The nanobody in this post covers a mostly helical surface of the GXWXG protein from Candidatus Kentron sp. FW. One part of that surface is rich in acidic side chains, another offers aromatic and aliphatic ones, and a short loop exposes backbone for hydrogen bonding.

Target sequence: MSEKSVANFIEKCLSGDARQEDIDDFVEQWHEGDGGLPLNEYLGMTETEYSLWVTNPETLSIVIDNHRMVRSTIPRPPVSAIEGKGLRVAV

Starting nanobody: QVQLQESGGGLVQAGGSLRLSCAASGTTFIIYFRGWYRQAPGKERELVAGITRTGKTKYADSVKGRFTISRDNAKNTVYLQMNSLKPEDTAVYYCAVEMFVLRGGYGLQSYWGQGTQVTVSS

The structures here are computed, and every verdict on binding is drawn from them rather than from measurement. Each mutant is built on and compared with the reference, meaning the best design so far. Numbering is sequential along each chain, not an antibody scheme, and residues are the nanobody's unless marked as the target's.

## T28S/Y32E

Both substitutions fall in CDR1, the first binding loop. The starting design has no reliable pose, so the old residues have no assignable contacts. The pair is predicted to be deleterious and is dropped. The mutant cannot be placed reliably either, leaving the decline unexplained.

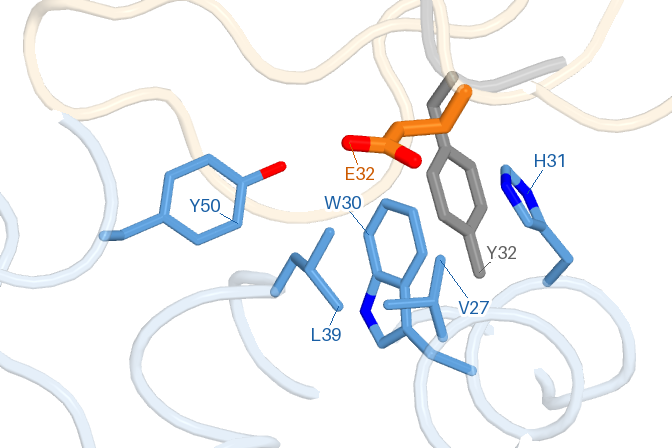
Y32E near target V27, W30 and H31, with the old binder overlaid on the new pose, the old side chain gray, the new one orange and target residues blue. These views use one predicted model apiece and draw its polar contacts as dashes; the text goes by what most predictions agree on, which may be fewer bonds.

## R34M/T52L/K56R

This mutant changes R34 in CDR1 and T52 and K56 in CDR2, again with no known partners. It is predicted to be strongly beneficial and becomes the reference.

A defined pose emerges: L52 rests against target D24, R56 forms a salt bridge with target D25, and M34 makes no consistent contact. Arginine plausibly suits this acidic helix, though no single substitution can take the credit.

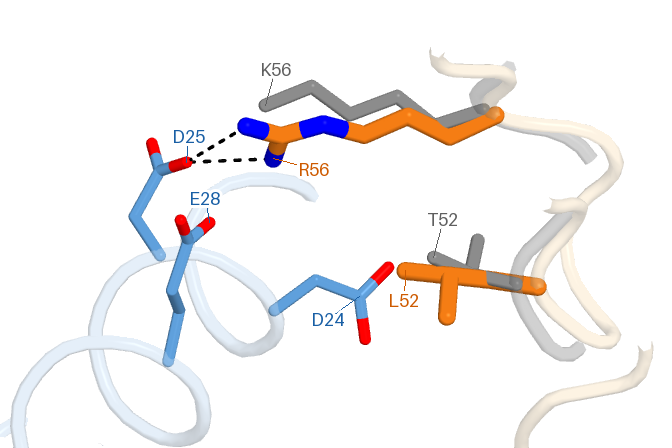
K56R and T52L near target D24, D25 and E28, with the old binder overlaid on the new pose.

## Y32W/Y106L

Y32 hydrogen-bonds to target D24 and lies against target D24 and V27. In CDR3, Y106 makes a backbone-to-backbone hydrogen bond with target L39 and touches target N40, E47 and Y50. Replacing both is predicted to be strongly deleterious. The pose becomes uncertain, suggesting that this reference depends on at least one of these tyrosines.

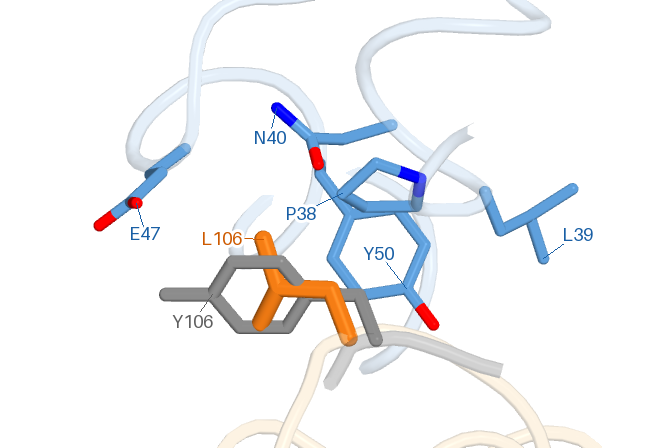
Y106L beside target L39, N40, E47 and Y50.

## Y32W/E98L/Y106L

The same tyrosine substitutions now come with a change to CDR3's E98, which hydrogen-bonds to target H31. The prediction is again strongly deleterious, with no dependable pose. Adding L98 does not rescue the pair in this background.

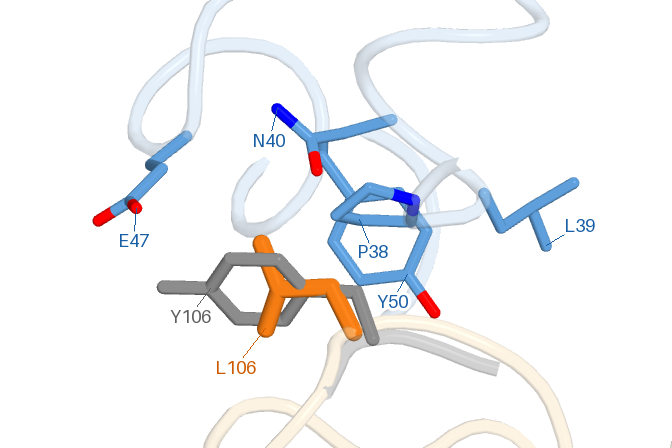
Y106L among target P38, L39, N40, E47 and Y50.

## F29N/R53W/Y106L

Y106 changes alongside CDR1's F29, which has no steady partner, and CDR2's R53, which hydrogen-bonds to the backbone of target W53 and V54 and contacts target V54 and P57. Together they are predicted to be highly deleterious. Docking becomes ambiguous, perhaps partly because tryptophan cannot reproduce arginine's flexible reach toward backbone carbonyls.

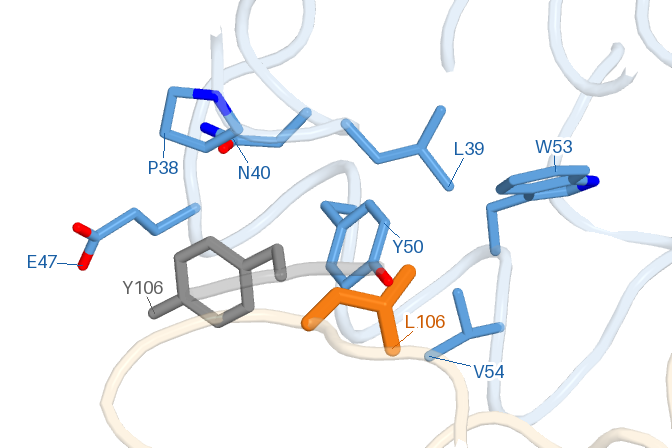
Y106L overlaid on the reference pose, near target L39, E47, Y50 and W53.

## R53T/Y106W

Here R53, which reaches the target backbone, shrinks, while Y106, beside the target loop, grows. A strongly deleterious effect is predicted, and no clear pose remains. Threonine is probably too short to keep arginine's hydrogen bonds, although the tryptophan may also contribute.

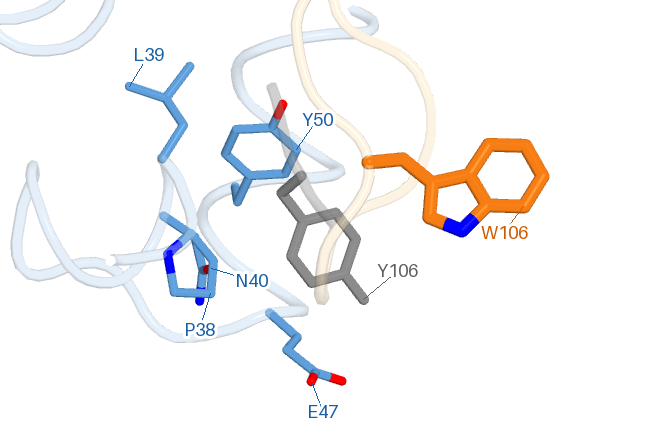
Y106W overlaid on the reference pose, near target L39, N40 and Y50.

## F29Y/Y32T/T54K

F29 lacks a steady contact, Y32 sits against target D24 and V27, and CDR2's T54 only grazes target D24. The mutant is predicted to be strongly deleterious and has no settled position. Lost bulk at position 32 may be responsible, and adding positive charge near the acidic helix is evidently not enough to compensate.

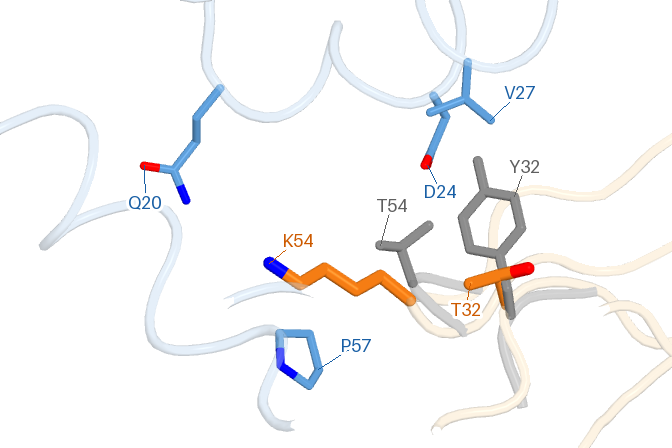
Y32T and T54K overlaid on the reference pose, near target D24, V27 and P57.

## V101M/L102F

In CDR3, V101 hydrogen-bonds through its backbone to target Y50, and L102 leans on target V54. Enlarging both is predicted to be neutral, so the reference stays.

M101 keeps the backbone bond, which needs no particular side chain, and F102 spreads over target Y50, V54 and T55. The wider contact brings no evident gain.

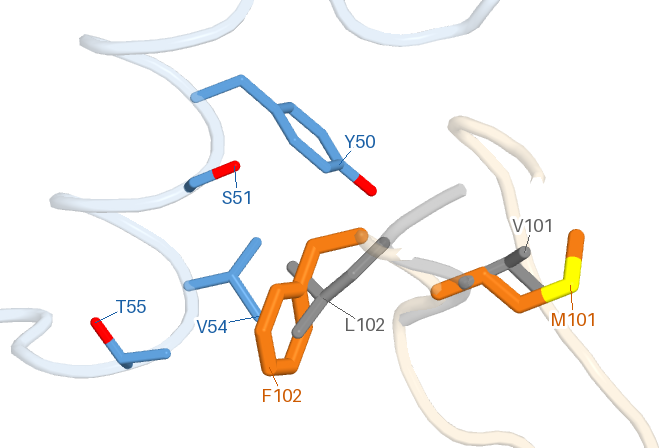
V101M and L102F beside target Y50, V54 and T55.

## R56S/L102N/Y106R

R56 pairs with target D25, L102 touches target V54, and Y106 lies along the target loop. These substitutions are predicted to be severely deleterious, leaving no trustworthy pose. Removing a salt bridge while making the CDR3 packing residues more polar could weaken both sides of the interface.

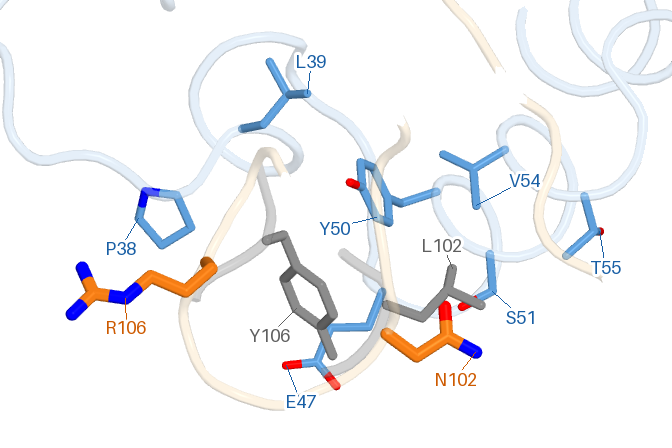
Y106R and L102N overlaid on the reference pose, near target E47, Y50 and V54.

## I30L/G107F/L108V

CDR1's I30 has no consistent partner. In CDR3, G107 brushes target W30, L39 and Y50, and L108 rests on target W30. The predicted effect is strongly deleterious, and the placement is no longer reliable. Phenylalanine may not fit where glycine sits, or valine may fall short of the target tryptophan.

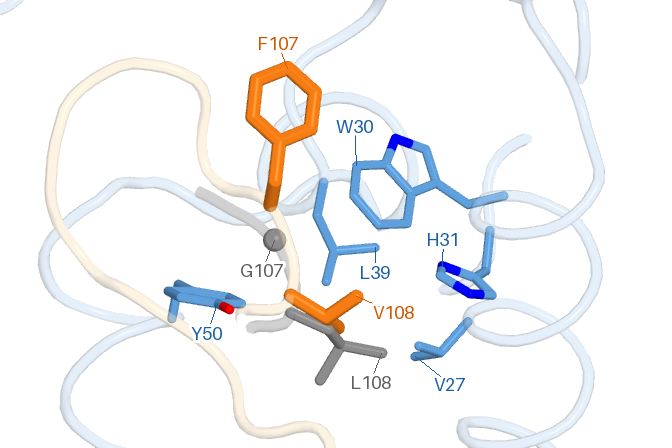
G107F and L108V near target W30, H31, L39 and Y50.

## Y32L/R56G/G107P

Y32 and R56 engage target D24 and D25 respectively, while G107 makes only light contact. Changing all three is predicted to be strongly deleterious. No firm pose survives, possibly because the new side chains cannot bond to those aspartates, or because proline constrains CDR3.

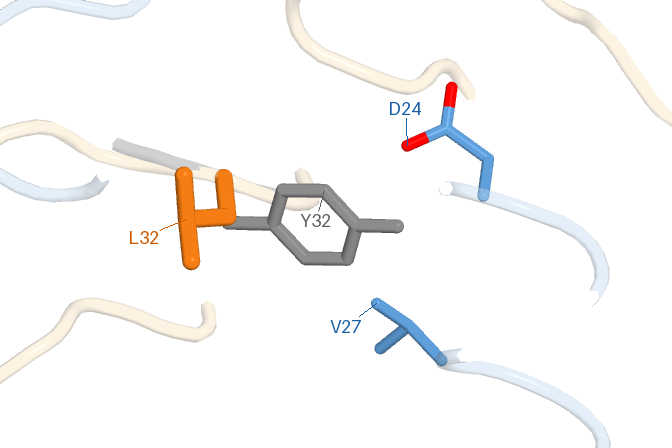
Y32L overlaid on the reference pose, beside target D24 and V27.

## R56N/Y106R

This mutant replaces R56, the partner of target D25, and Y106, a neighbor of target E47 and Y50. It too is predicted to be highly deleterious, with its orientation unresolved. An arginine near target E47 apparently cannot make up for what the old residues provide.

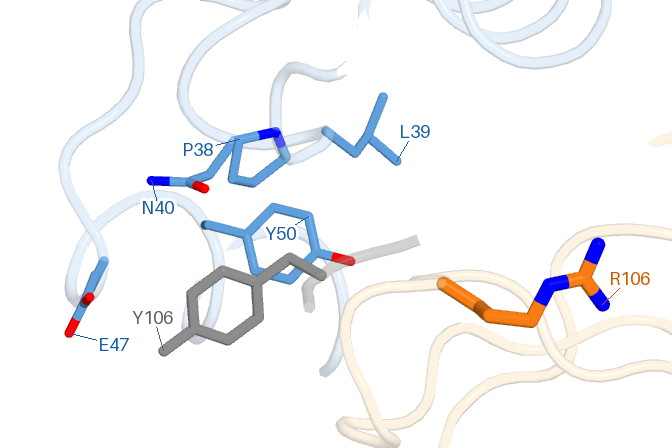
Y106R overlaid on the reference pose, near target N40, E47 and Y50.

## I30P/T54S

I30 has no lasting contact, and T54 only skims target D24. The pair is predicted to be beneficial and joins R34M/T52L/K56R in the reference.

P30 now touches target T55, and S54 hydrogen-bonds to target D24. Proline may steady CDR1, and the smaller serine may aim its hydroxyl more freely, but their contributions cannot be separated.

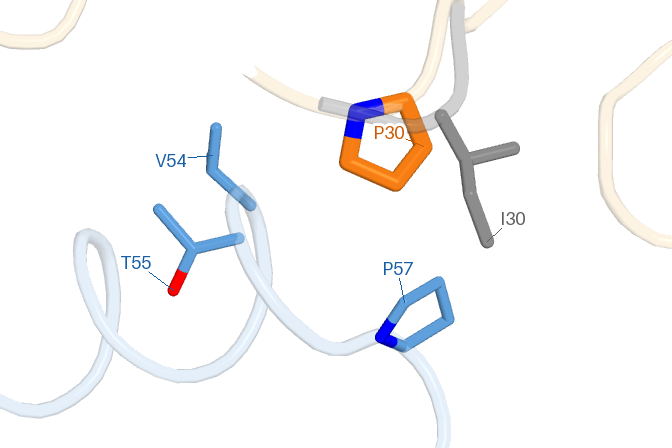
I30P beside target V54, T55 and P57.

## R53V/R56H/E98S

R53 bonds to the backbone of target W53 and V54, R56 touches target D24 and pairs with target D25, and E98 bonds to target H31. The prediction is strongly deleterious. The nanobody has no convincing placement, probably because the shorter replacements cannot span the same gaps.

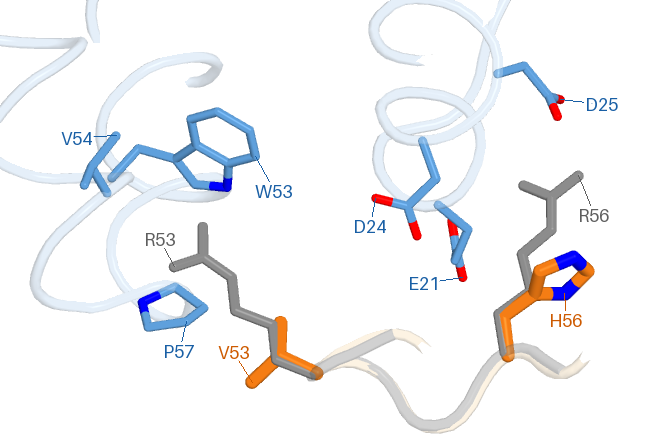
R53V and R56H overlaid on the reference pose, near target D24, D25, W53 and V54.

## F100Y/V101A/L108A

In CDR3, F100 nestles against target L39, W53 and V54, V101's backbone bonds to target Y50, and L108 covers target W30 and H31. This combination is predicted to be strongly deleterious.

The pose shifts. Y100 loses target L39, which A101 picks up while keeping its backbone bond, and A108 has no steady contact. Y32 also loses its hydrogen bond to target D24. New contacts, including a backbone bond between G104 and target L39, seem unable to offset those losses.

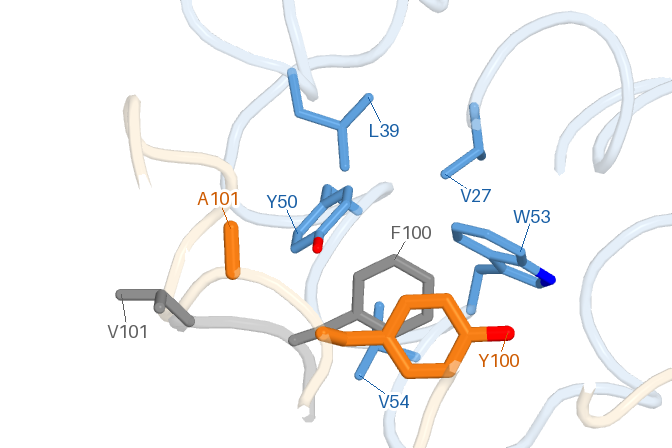
F100Y and V101A near target L39, Y50, W53 and V54.

## Y32W/E98L/Y106L with P30 and S54

An earlier trio returns on the updated reference. Y32 hydrogen-bonds to target D24 and E98 to target H31, while Y106 bonds to target L39 and E47 and touches target P38, N40 and Y50. This time the trio is predicted to be beneficial, and it is kept.

W32 retains the bond to target D24 and extends its packing to target E28. L98 lies against target H31. L106 gives up target P38 and the hydrogen bond to target E47, but keeps the backbone bond and its other packing. Only I30P/T54S separates this mutant from the earlier attempt, so that pair may secure the pose enough to accommodate the trio.

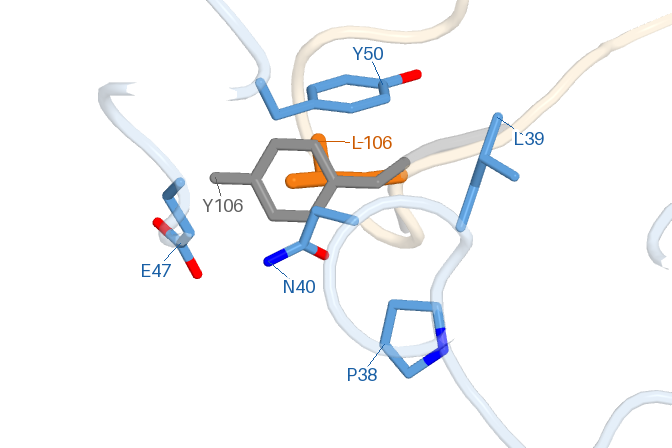
Y106L beside target P38, L39, N40, E47 and Y50.

## What this target wants

The best design carries I30P/Y32W/R34M/T52L/T54S/K56R/E98L/Y106L. It has a confidently modelled interface and is predicted to be a large improvement on the start.

Final sequence: QVQLQESGGGLVQAGGSLRLSCAASGTTFPIWFMGWYRQAPGKERELVAGILRSGRTKYADSVKGRFTISRDNAKNTVYLQMNSLKPEDTAVYYCAVLMFVLRGGLGLQSYWGQGTQVTVSS

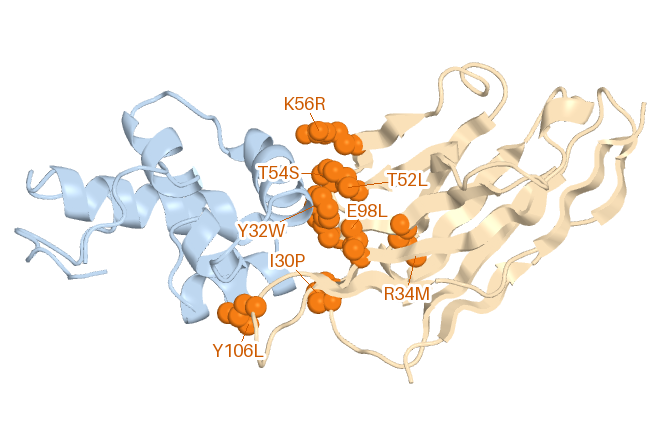
The whole final complex, with the target pale blue, the nanobody pale orange and side chains that differ from the start as orange spheres.

Along the acidic helix, the predictions favor hydrogen-bond donors and long cationic side chains. W32 and S54 bond to target D24, with L52 packed alongside, while R56 and K58 pair with target D25 and E28 respectively. Nearby, R53 reaches the backbone of target W53 and V54.

Elsewhere they favor nonpolar packing: L98 on target H31, L108 on target W30 and H31, and P30, F100 and L102 around target V54. The CDR3 backbone also contributes, with V101 and G107 bonding to target Y50 and L106 to target L39.

The predictions disfavor combinations that replace R53 or R56, remove the aromatic ring at position 32, enlarge G107 or shorten L108, although none of these changes is tested alone. They also favor retrying substitutions once the background changes, since the same set can be deleterious on one reference and beneficial on the next.